Engineer: The target is a DUF669 domain-containing protein: MTFLKLDHDNIFEGGLADGTYEVVVYLTKQDAAKSGTEFINLDLIVRNDVEQKGKNMHVFHKIWASKETGQFNAQAINTIGKALQLQNGKEYSSLEELMQDMTFKTCRVTVKNEESEYNGNTYQNLNVKKWDVSNLTGPLGHEFKKKDDSFATDGKPLDISDDDLPF

The starting nanobody, numbered sequentially along its chain, is: QVQLVESGGGMVQPGGSLRLSCAASGFDFGLYRMSWVRRAPGKGPEWVSSIGALGLTTLYADSVKGRFTISRDNAKNTLYLQMNSLKPEDTALYYCAKGLKPGKTEGGDWGQGTQVTVSS

This is the structural model for those sequences.
Amino acid sequence: MTFLKLDHDNIFEGGLADGTYEVVVYLTKQDAAKSGTEFINLDLIVRNDVEQKGKNMHVFHKIWASKETGQFNAQAINTIGKALQLQNGKEYSSLEELMQDMTFKTCRVTVKNEESEYNGNTYQNLNVKKWDVSNLTGPLGHEFKKKDDSFATDGKPLDISDDDLPF
Amino acid sequence: QVQLVESGGGMVQPGGSLRLSCAASGFDFGLYRMSWVRRAPGKGPEWVSSIGALGLTTLYADSVKGRFTISRDNAKNTLYLQMNSLKPEDTALYYCAKGLKPGKTEGGDWGQGTQVTVSS
Repeated sequence: MTFLKLDHDNIFEGGLADGTYEVVVYLTKQDAAKSGTEFINLDLIVRNDVEQKGKNMHVFHKIWASKETGQFNAQAINTIGKALQLQNGKEYSSLEELMQDMTFKTCRVTVKNEESEYNGNTYQNLNVKKWDVSNLTGPLGHEFKKKDDSFATDGKPLDISDDDLPF
Repeated sequence: QVQLVESGGGMVQPGGSLRLSCAASGFDFGLYRMSWVRRAPGKGPEWVSSIGALGLTTLYADSVKGRFTISRDNAKNTLYLQMNSLKPEDTALYYCAKGLKPGKTEGGDWGQGTQVTVSS
């Protein structure tokens, strides 16, 4: 009987490697930065029912309102909706209704660790670069773990663009 | 086909209250910042208030802070302005506007306005 087999790929560390992952939308949230700029936050989980690295790790994606017009980019939302296979032409009465429709839907995302600068400091951020329809069919088999998602508030700087600041 | 239709204006004595509404259609209302702008007789447009698409961020001109409250109901595609403690200088044609940068009156789509008159 083995007590433990060491697995250097199953450790606590700062990030998911660059690559393409099958994910499921876990949580969605409407929020505002300290600057007042509004955004929609998507909490994506790397599926544990698919042969891939990074199972159960989170990928956060924010959709920001424009600094100039305060407009959310419908093309960005439609790109995600298509990847999640939301019904084409469906009319939503609110963003909350749309966000509820996204929850537990699946897609395939390509992510890249990128540098950013904020207040003179350099940070590494995991960014979604591409949204695609999942390569998989059939019912979702991902087993959700009960987890405190307060990692978004662990003192890490908010990743915002200068163009997304109000005013 | 953006349509913005303001209502709720009228005559009121100083210190009174009014609630303006703006019914929006022809665009995805919940995706846009919305604003109230006013035009007093003989004056240019003055930005009054803005609210973010999600309703989480509100901004006010100094002249109305503490007296006016902007709100929205995205399920009803409706923007509101609750105006309390009205003063004669609040007399103006009030417009609902889509897409304005806070503090600015340039650009955007505007309704036809609703008249607010504050007088004894």

Analyst: All structures and binding effects here are computed predictions, not laboratory measurements.

Engineer: Would L56I, in CDR2, be a step backward for this binder?

Analyst: Yes, predicted binding worsens. The binder's Leu56 lies against the target's Gln30, Asp31, Ala32 and Glu38. Isoleucine moves the side-chain branch next to the backbone, but this mutant has no reliable pose to explain the loss. Leu56 stays.

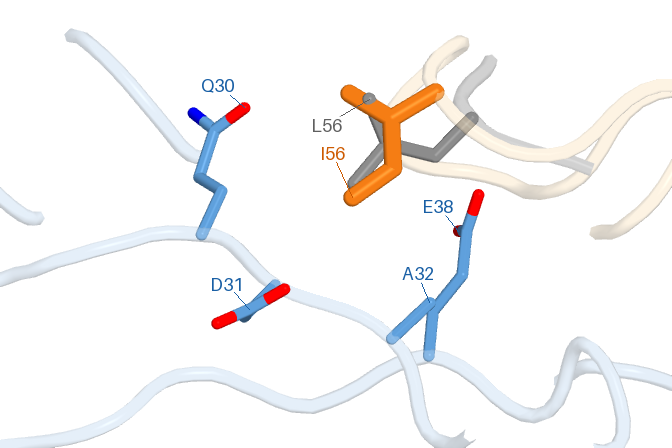
L56I beside target Gln30, Asp31, Ala32 and Glu38, with the old side chain gray, the new one orange and the target blue. In every panel, a dashed line is a polar contact in that particular model; some don't hold up in repeat predictions, and the text doesn't count them.

Engineer: How would binding shift with Y32N, in CDR1?

Analyst: It is predicted to strengthen greatly. The binder's Tyr32 packs against target Gln71 and hydrogen-bonds to it, whereas asparagine only grazes target Gly70 and Gln71. Reduced contact does not explain the gain, though a small polar residue may suit this target loop better than a ring. This becomes the best design so far.

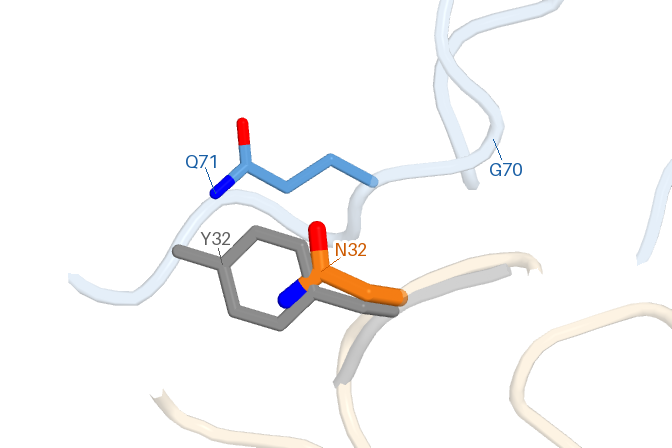
Y32N beside target Gly70 and Gln71.

Engineer: Up, down, or flat: binding after L54Y, in CDR2?

Analyst: Far down, in the prediction. The binder's Leu54 nestles against target Gln30, Glu38 and Phe72. With tyrosine no dependable pose emerges, perhaps because the site cannot accommodate a rigid ring with a polar tip.

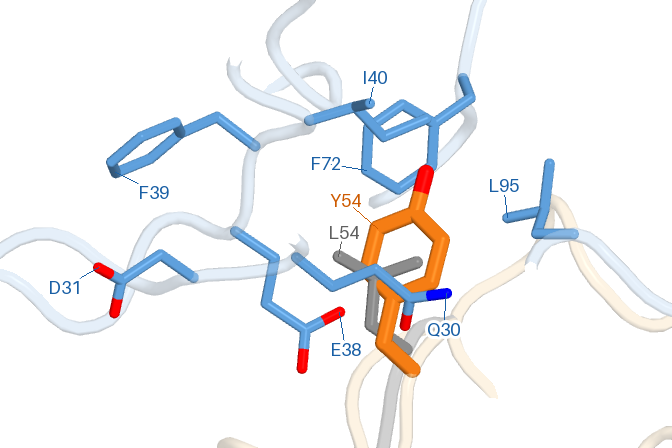
L54Y overlaid on the earlier pose, with target Gln30, Glu38, Phe39 and Phe72.

Engineer: Would T57F, in CDR2, set the binder back?

Analyst: Yes, modelled binding weakens. The binder's Thr57 hydrogen-bonds to the backbone of target Gly36 and rests against Gly36 and Glu38. Phenylalanine has no hydroxyl for that bond and also loses the Glu38 packing, which probably accounts for the decline.

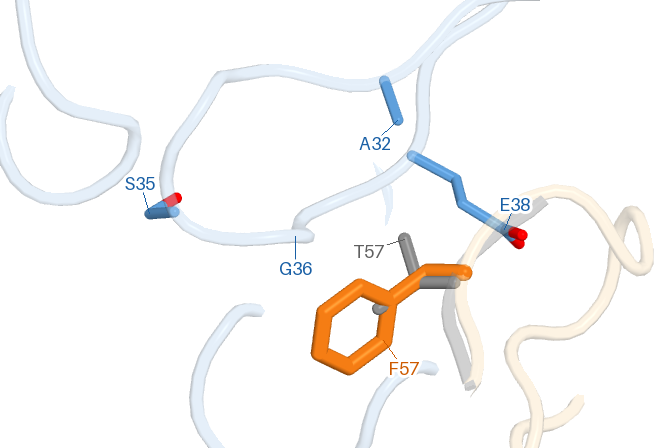
T57F beside target Gly36 and Glu38.

Engineer: What happens to binding with R33T/A53Y/K101D, one edit in each CDR?

Analyst: It is expected to weaken sharply. In the best design so far, the binder's Arg33 hydrogen-bonds to the target backbone at Lys67 and Glu68, its Ala53 touches target Phe72, and its Lys101 forms a salt bridge with target Glu68. The mutant cannot be placed reliably. Lost bonds, crowding or charge reversal could each contribute.

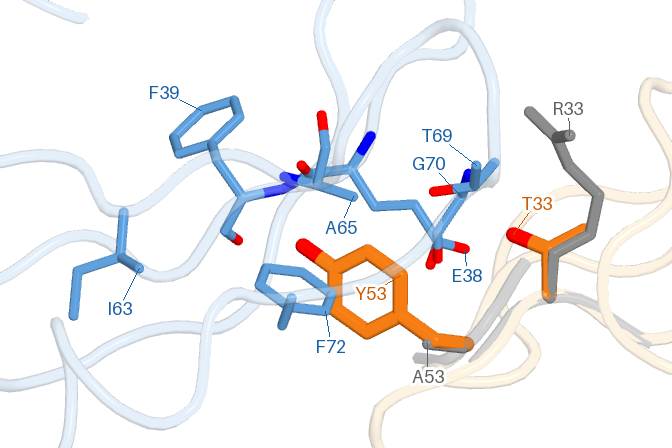
R33T/A53Y overlaid on the earlier pose, with target Glu38, Thr69, Gly70 and Phe72.

Engineer: Does L54R send binding up, down, or nowhere?

Analyst: Steeply down, as computed, with no trustworthy pose. Arginine might seem a partner for target Glu38, but the binder's leucine also lies against target Phe72. A long, charged side chain probably replaces that nonpolar packing poorly.

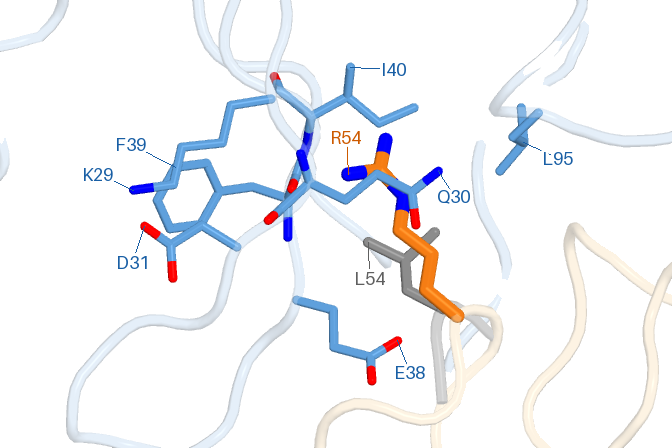
L54R overlaid on the earlier pose, with target Gln30, Asp31 and Glu38.

Engineer: Would L54S be a step backward?

Analyst: Yes, a large one in predicted binding, and again the pose is uncertain. Serine is small and polar, so excess bulk cannot be the whole story at binder position 54. The space by target Gln30 and Phe72 seems to need both leucine's shape and its hydrophobicity.

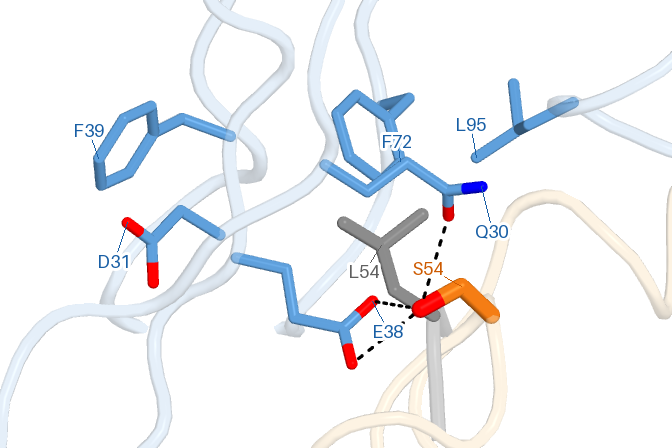
L54S beside target Gln30, Glu38 and Phe72.

Engineer: How would binding shift with L56I now that the binder carries Asn32?

Analyst: It is predicted to strengthen, making Y32N/L56I the best design so far. Like leucine, the binder's Ile56 lies against target Gln30, Asp31 and Glu38 and bonds to Glu38 through its backbone, so the contacts do not explain the gain. The same edit was unfavorable with Tyr32, so its effect appears to depend on the rest of the binder.

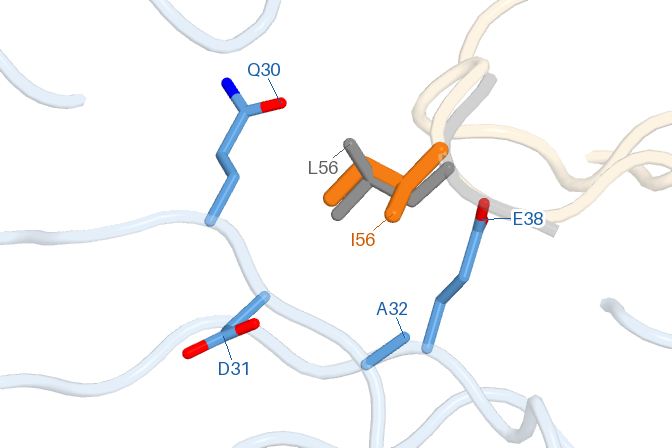
L56I beside target Gln30, Asp31, Ala32 and Glu38.

Engineer: Up, down, or flat after N32F?

Analyst: Down by a wide margin, the prediction says. Both the binder's Asn32 and its replacement lean on target Gln71, so the contacts reveal little. Phenylalanine adds bulk and removes a polar amide, which may be a poor trade beside a glutamine.

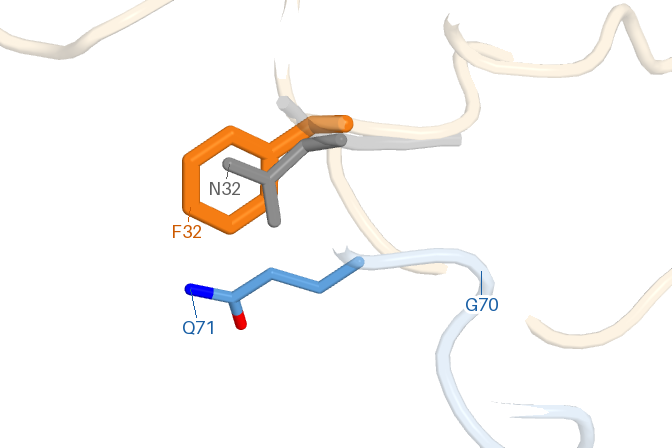
N32F beside target Gly70 and Gln71.

Engineer: Would the binder lose ground with I56F?

Analyst: Yes, computed binding is much weaker. The ring keeps contact with target Gln30 and Asp31 and reaches Ala32, but no longer packs against Glu38, although the backbone hydrogen bond survives. An aliphatic side chain seems to fit these target strands better.

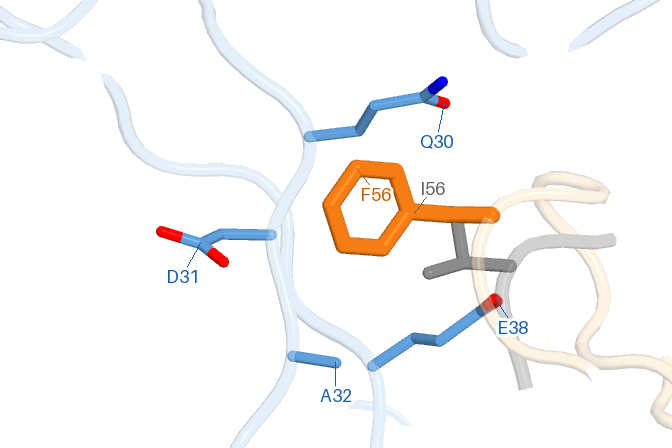
I56F beside target Gln30, Asp31, Ala32 and Glu38.

Engineer: How would binding respond to L31V, in CDR1?

Analyst: It is expected to fall a long way. The binder's Leu31 reaches a hydrophobic patch formed by the target's Phe72 and its helical Ala74, Ile77 and Leu95. Valine preserves the backbone bond to Phe72 but packs only against Leu95. Being a carbon shorter, it probably cannot cover the patch.

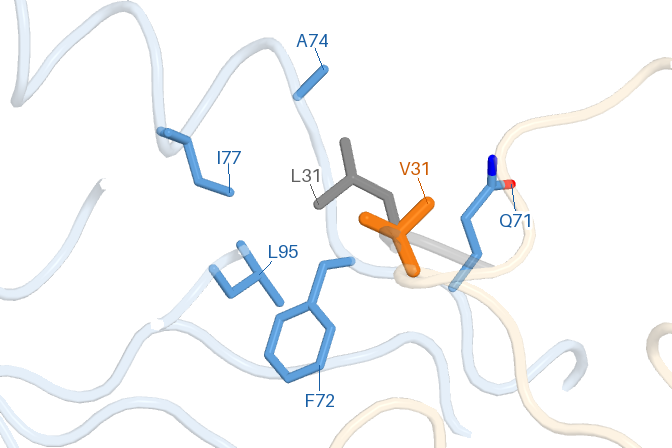
L31V beside target Phe72, Ala74, Ile77 and Leu95.

Engineer: Is binding up, down, or flat with A53Q, in CDR2?

Analyst: Sharply down, as modelled. The binder's Ala53 sets its methyl group against target Phe72 while its backbone bonds to target Glu38. Glutamine yields no credible pose, suggesting there is little room for a longer, polar side chain.

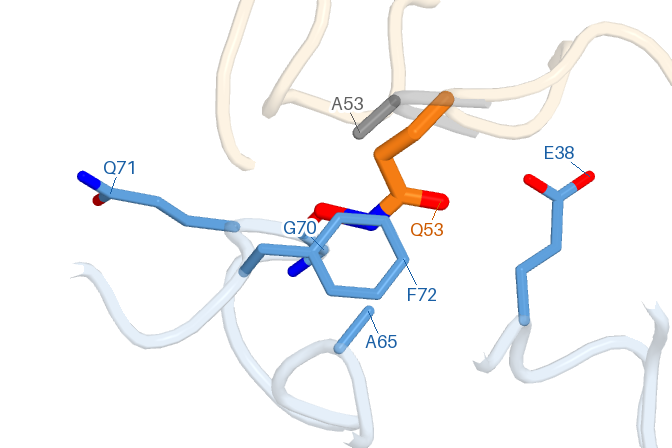
A53Q beside target Glu38, Gly70 and Phe72.

Engineer: Would D28T/G99D/K101P, spanning CDR1 and CDR3, be a step backward?

Analyst: No, a predicted step forward, and it becomes the best design so far. Binder position 28 loses its faint contact with target Ala74. The binder's Asp99 brushes target Thr69, as glycine did, and also Gln71, while its Pro101 gives up lysine's salt bridge to target Glu68. These contacts do not explain the gain, and no edit can be credited alone, but the salt bridge appears dispensable here.

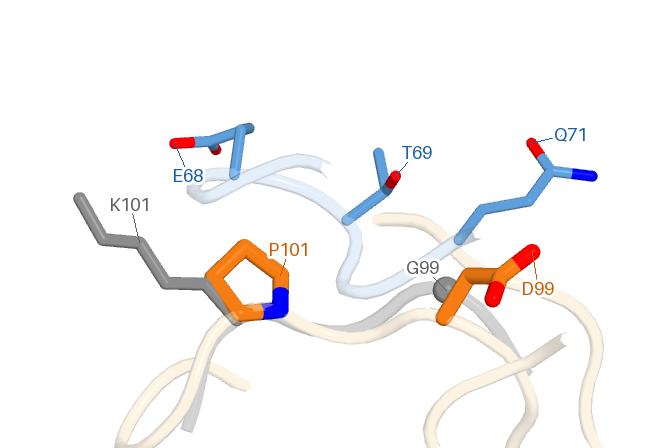
G99D/K101P beside target Glu68, Thr69 and Gln71.

Engineer: How would binding shift if CDR1 took on R33D?

Analyst: It is predicted to weaken severely, leaving no reliable pose. The binder's Arg33 lies along target Thr69 and Gly70 and hydrogen-bonds to the backbone of Lys67 and Glu68. Aspartate is short and cannot donate those bonds, and target Glu68 may repel it.

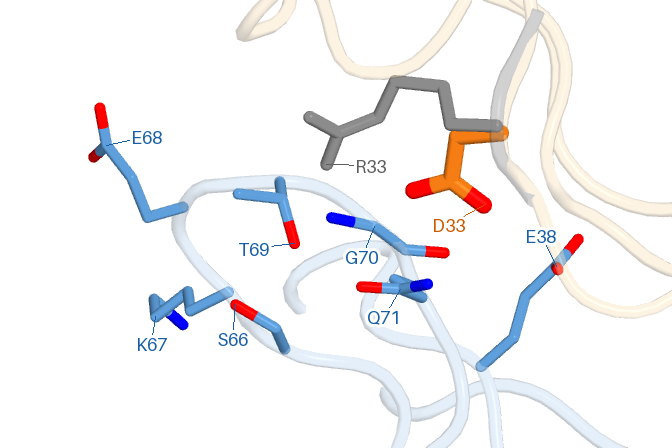
R33D overlaid on the earlier pose, with target Lys67, Glu68, Thr69 and Gly70.

Engineer: Up, down, or flat: binding after L31F/N32F/I56L?

Analyst: Far down, by prediction. The binder's Phe31 keeps leucine's contacts and adds target Leu95, but its Phe32 trades the hydrogen bond that Asn32 now makes to target Gln71 for packing. Its Leu56 loses isoleucine's current contact with target Ala32. N32F was unfavorable alone and may contribute, though the edits cannot be separated here.

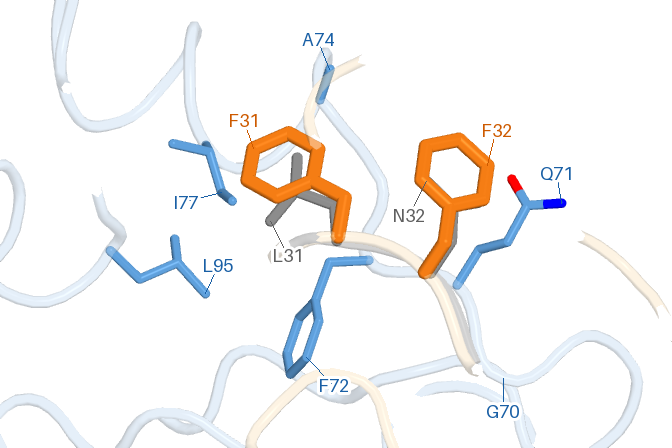
L31F/N32F beside target Gln71, Phe72, Ala74, Ile77 and Leu95.

Engineer: Would T28I/L31F/L54F set the binder back?

Analyst: Yes, modelled binding worsens greatly. The binder's Ile28 skims target Tyr92 and Ser93, and its Phe54 gains target Ile40, Leu95 and Met99 while losing Phe39. Its Phe31 gains target Leu95 but stops packing against Phe72 and Ala74. Hydrogen bonds from binder Asn32 to target Gln71 and binder Gly55 to target Glu38 disappear. Together, the larger side chains may push the binder out of its polar contacts.

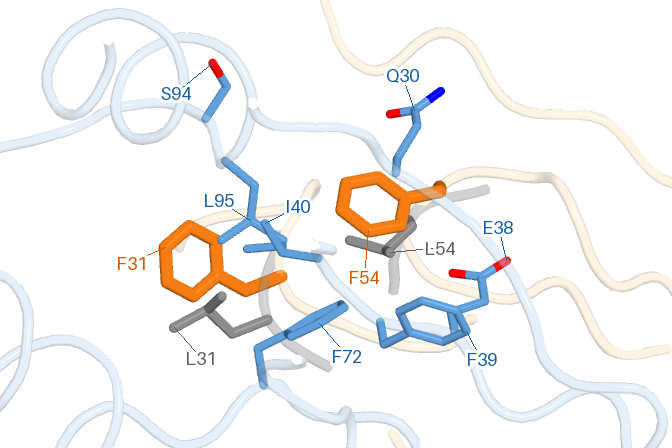
L31F/L54F beside target Gln30, Glu38, Ile40, Phe72 and Leu95.

Engineer: What would G52Y, in CDR2, do to binding?

Analyst: A large drop is predicted. The binder's Gly52 hardly meets target Glu38, and tyrosine does pack there. However, binder Asn32 loses its bond to target Gln71, and binder Arg33 loses those to target Lys67 and Gly70 while gaining one to Thr69. Bulk here may dislodge CDR1.

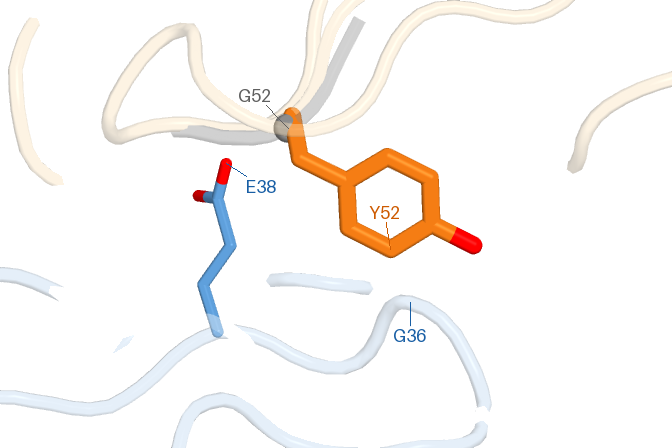
G52Y beside target Gly36 and Glu38.

Engineer: Up, down, or flat with N32Y?

Analyst: Down, as computed. The binder's restored tyrosine still hydrogen-bonds to target Gln71 and adds packing there. But binder Leu31 loses target Ile77, binder Gly55 loses its bond to target Glu38, and binder Arg33 switches a bond from target Lys67 to Thr69. The ring seems to gain contact at other residues' expense, so Asn32 stays.

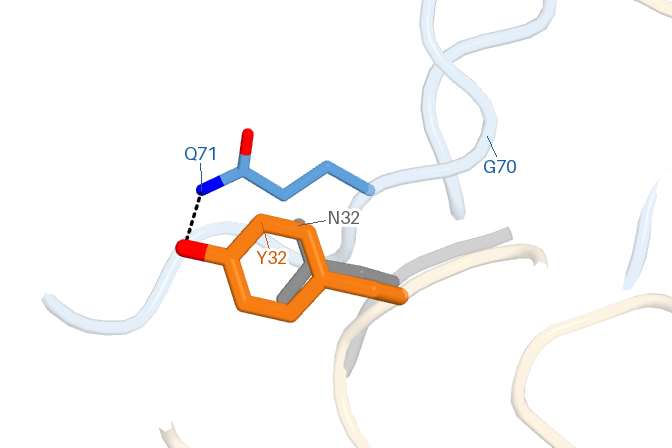
N32Y beside target Gly70 and Gln71.

Engineer: Which design comes out best overall?

Analyst: The one carrying D28T/Y32N/L56I/G99D/K101P, which has a confidently modelled interface and is predicted to bind far better than the start: QVQLVESGGGMVQPGGSLRLSCAASGFTFGLNRMSWVRRAPGKGPEWVSSIGALGITTLYADSVKGRFTISRDNAKNTLYLQMNSLKPEDTALYYCAKDLPPGKTEGGDWGQGTQVTVSS

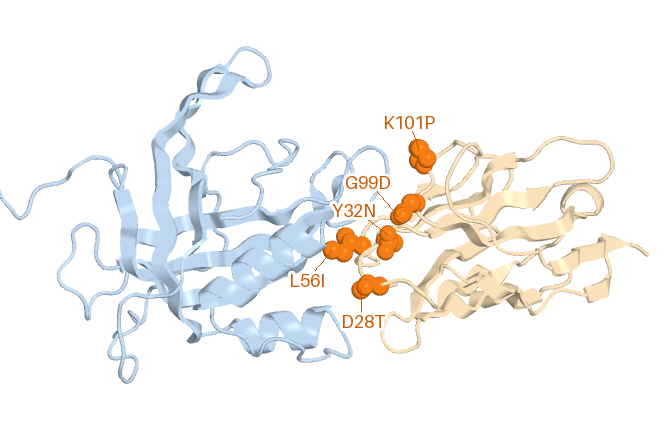
The final complex, with the target pale blue, the binder pale orange and side chains that differ from the start as orange spheres.

Engineer: What does this target want from a binder?

Analyst: The predictions favor an interface carried by CDR1 and CDR2. In CDR1, that means leucine at 31 for the hydrophobic patch around target Phe72, a small polar asparagine at 32 beside target Gln71, and arginine at 33 to donate hydrogen bonds to the target's loop backbone.

In CDR2, the backbone of binder residues 53 to 57 hydrogen-bonds to target Glu38. Around it, the predictions favor small residues at 52 and 53, leucine at 54, isoleucine at 56 once Asn32 is present, and threonine at 57 for its bond to target Gly36. CDR3 makes only light contact in the best design.

They disfavor shortening the binder's Leu31, reversing the charge at 33, lengthening 53, making 54 small or charged, and placing aromatic rings at 32, 52, 54, 56 or 57. Added contact tends not to help predicted binding when it costs existing hydrogen bonds.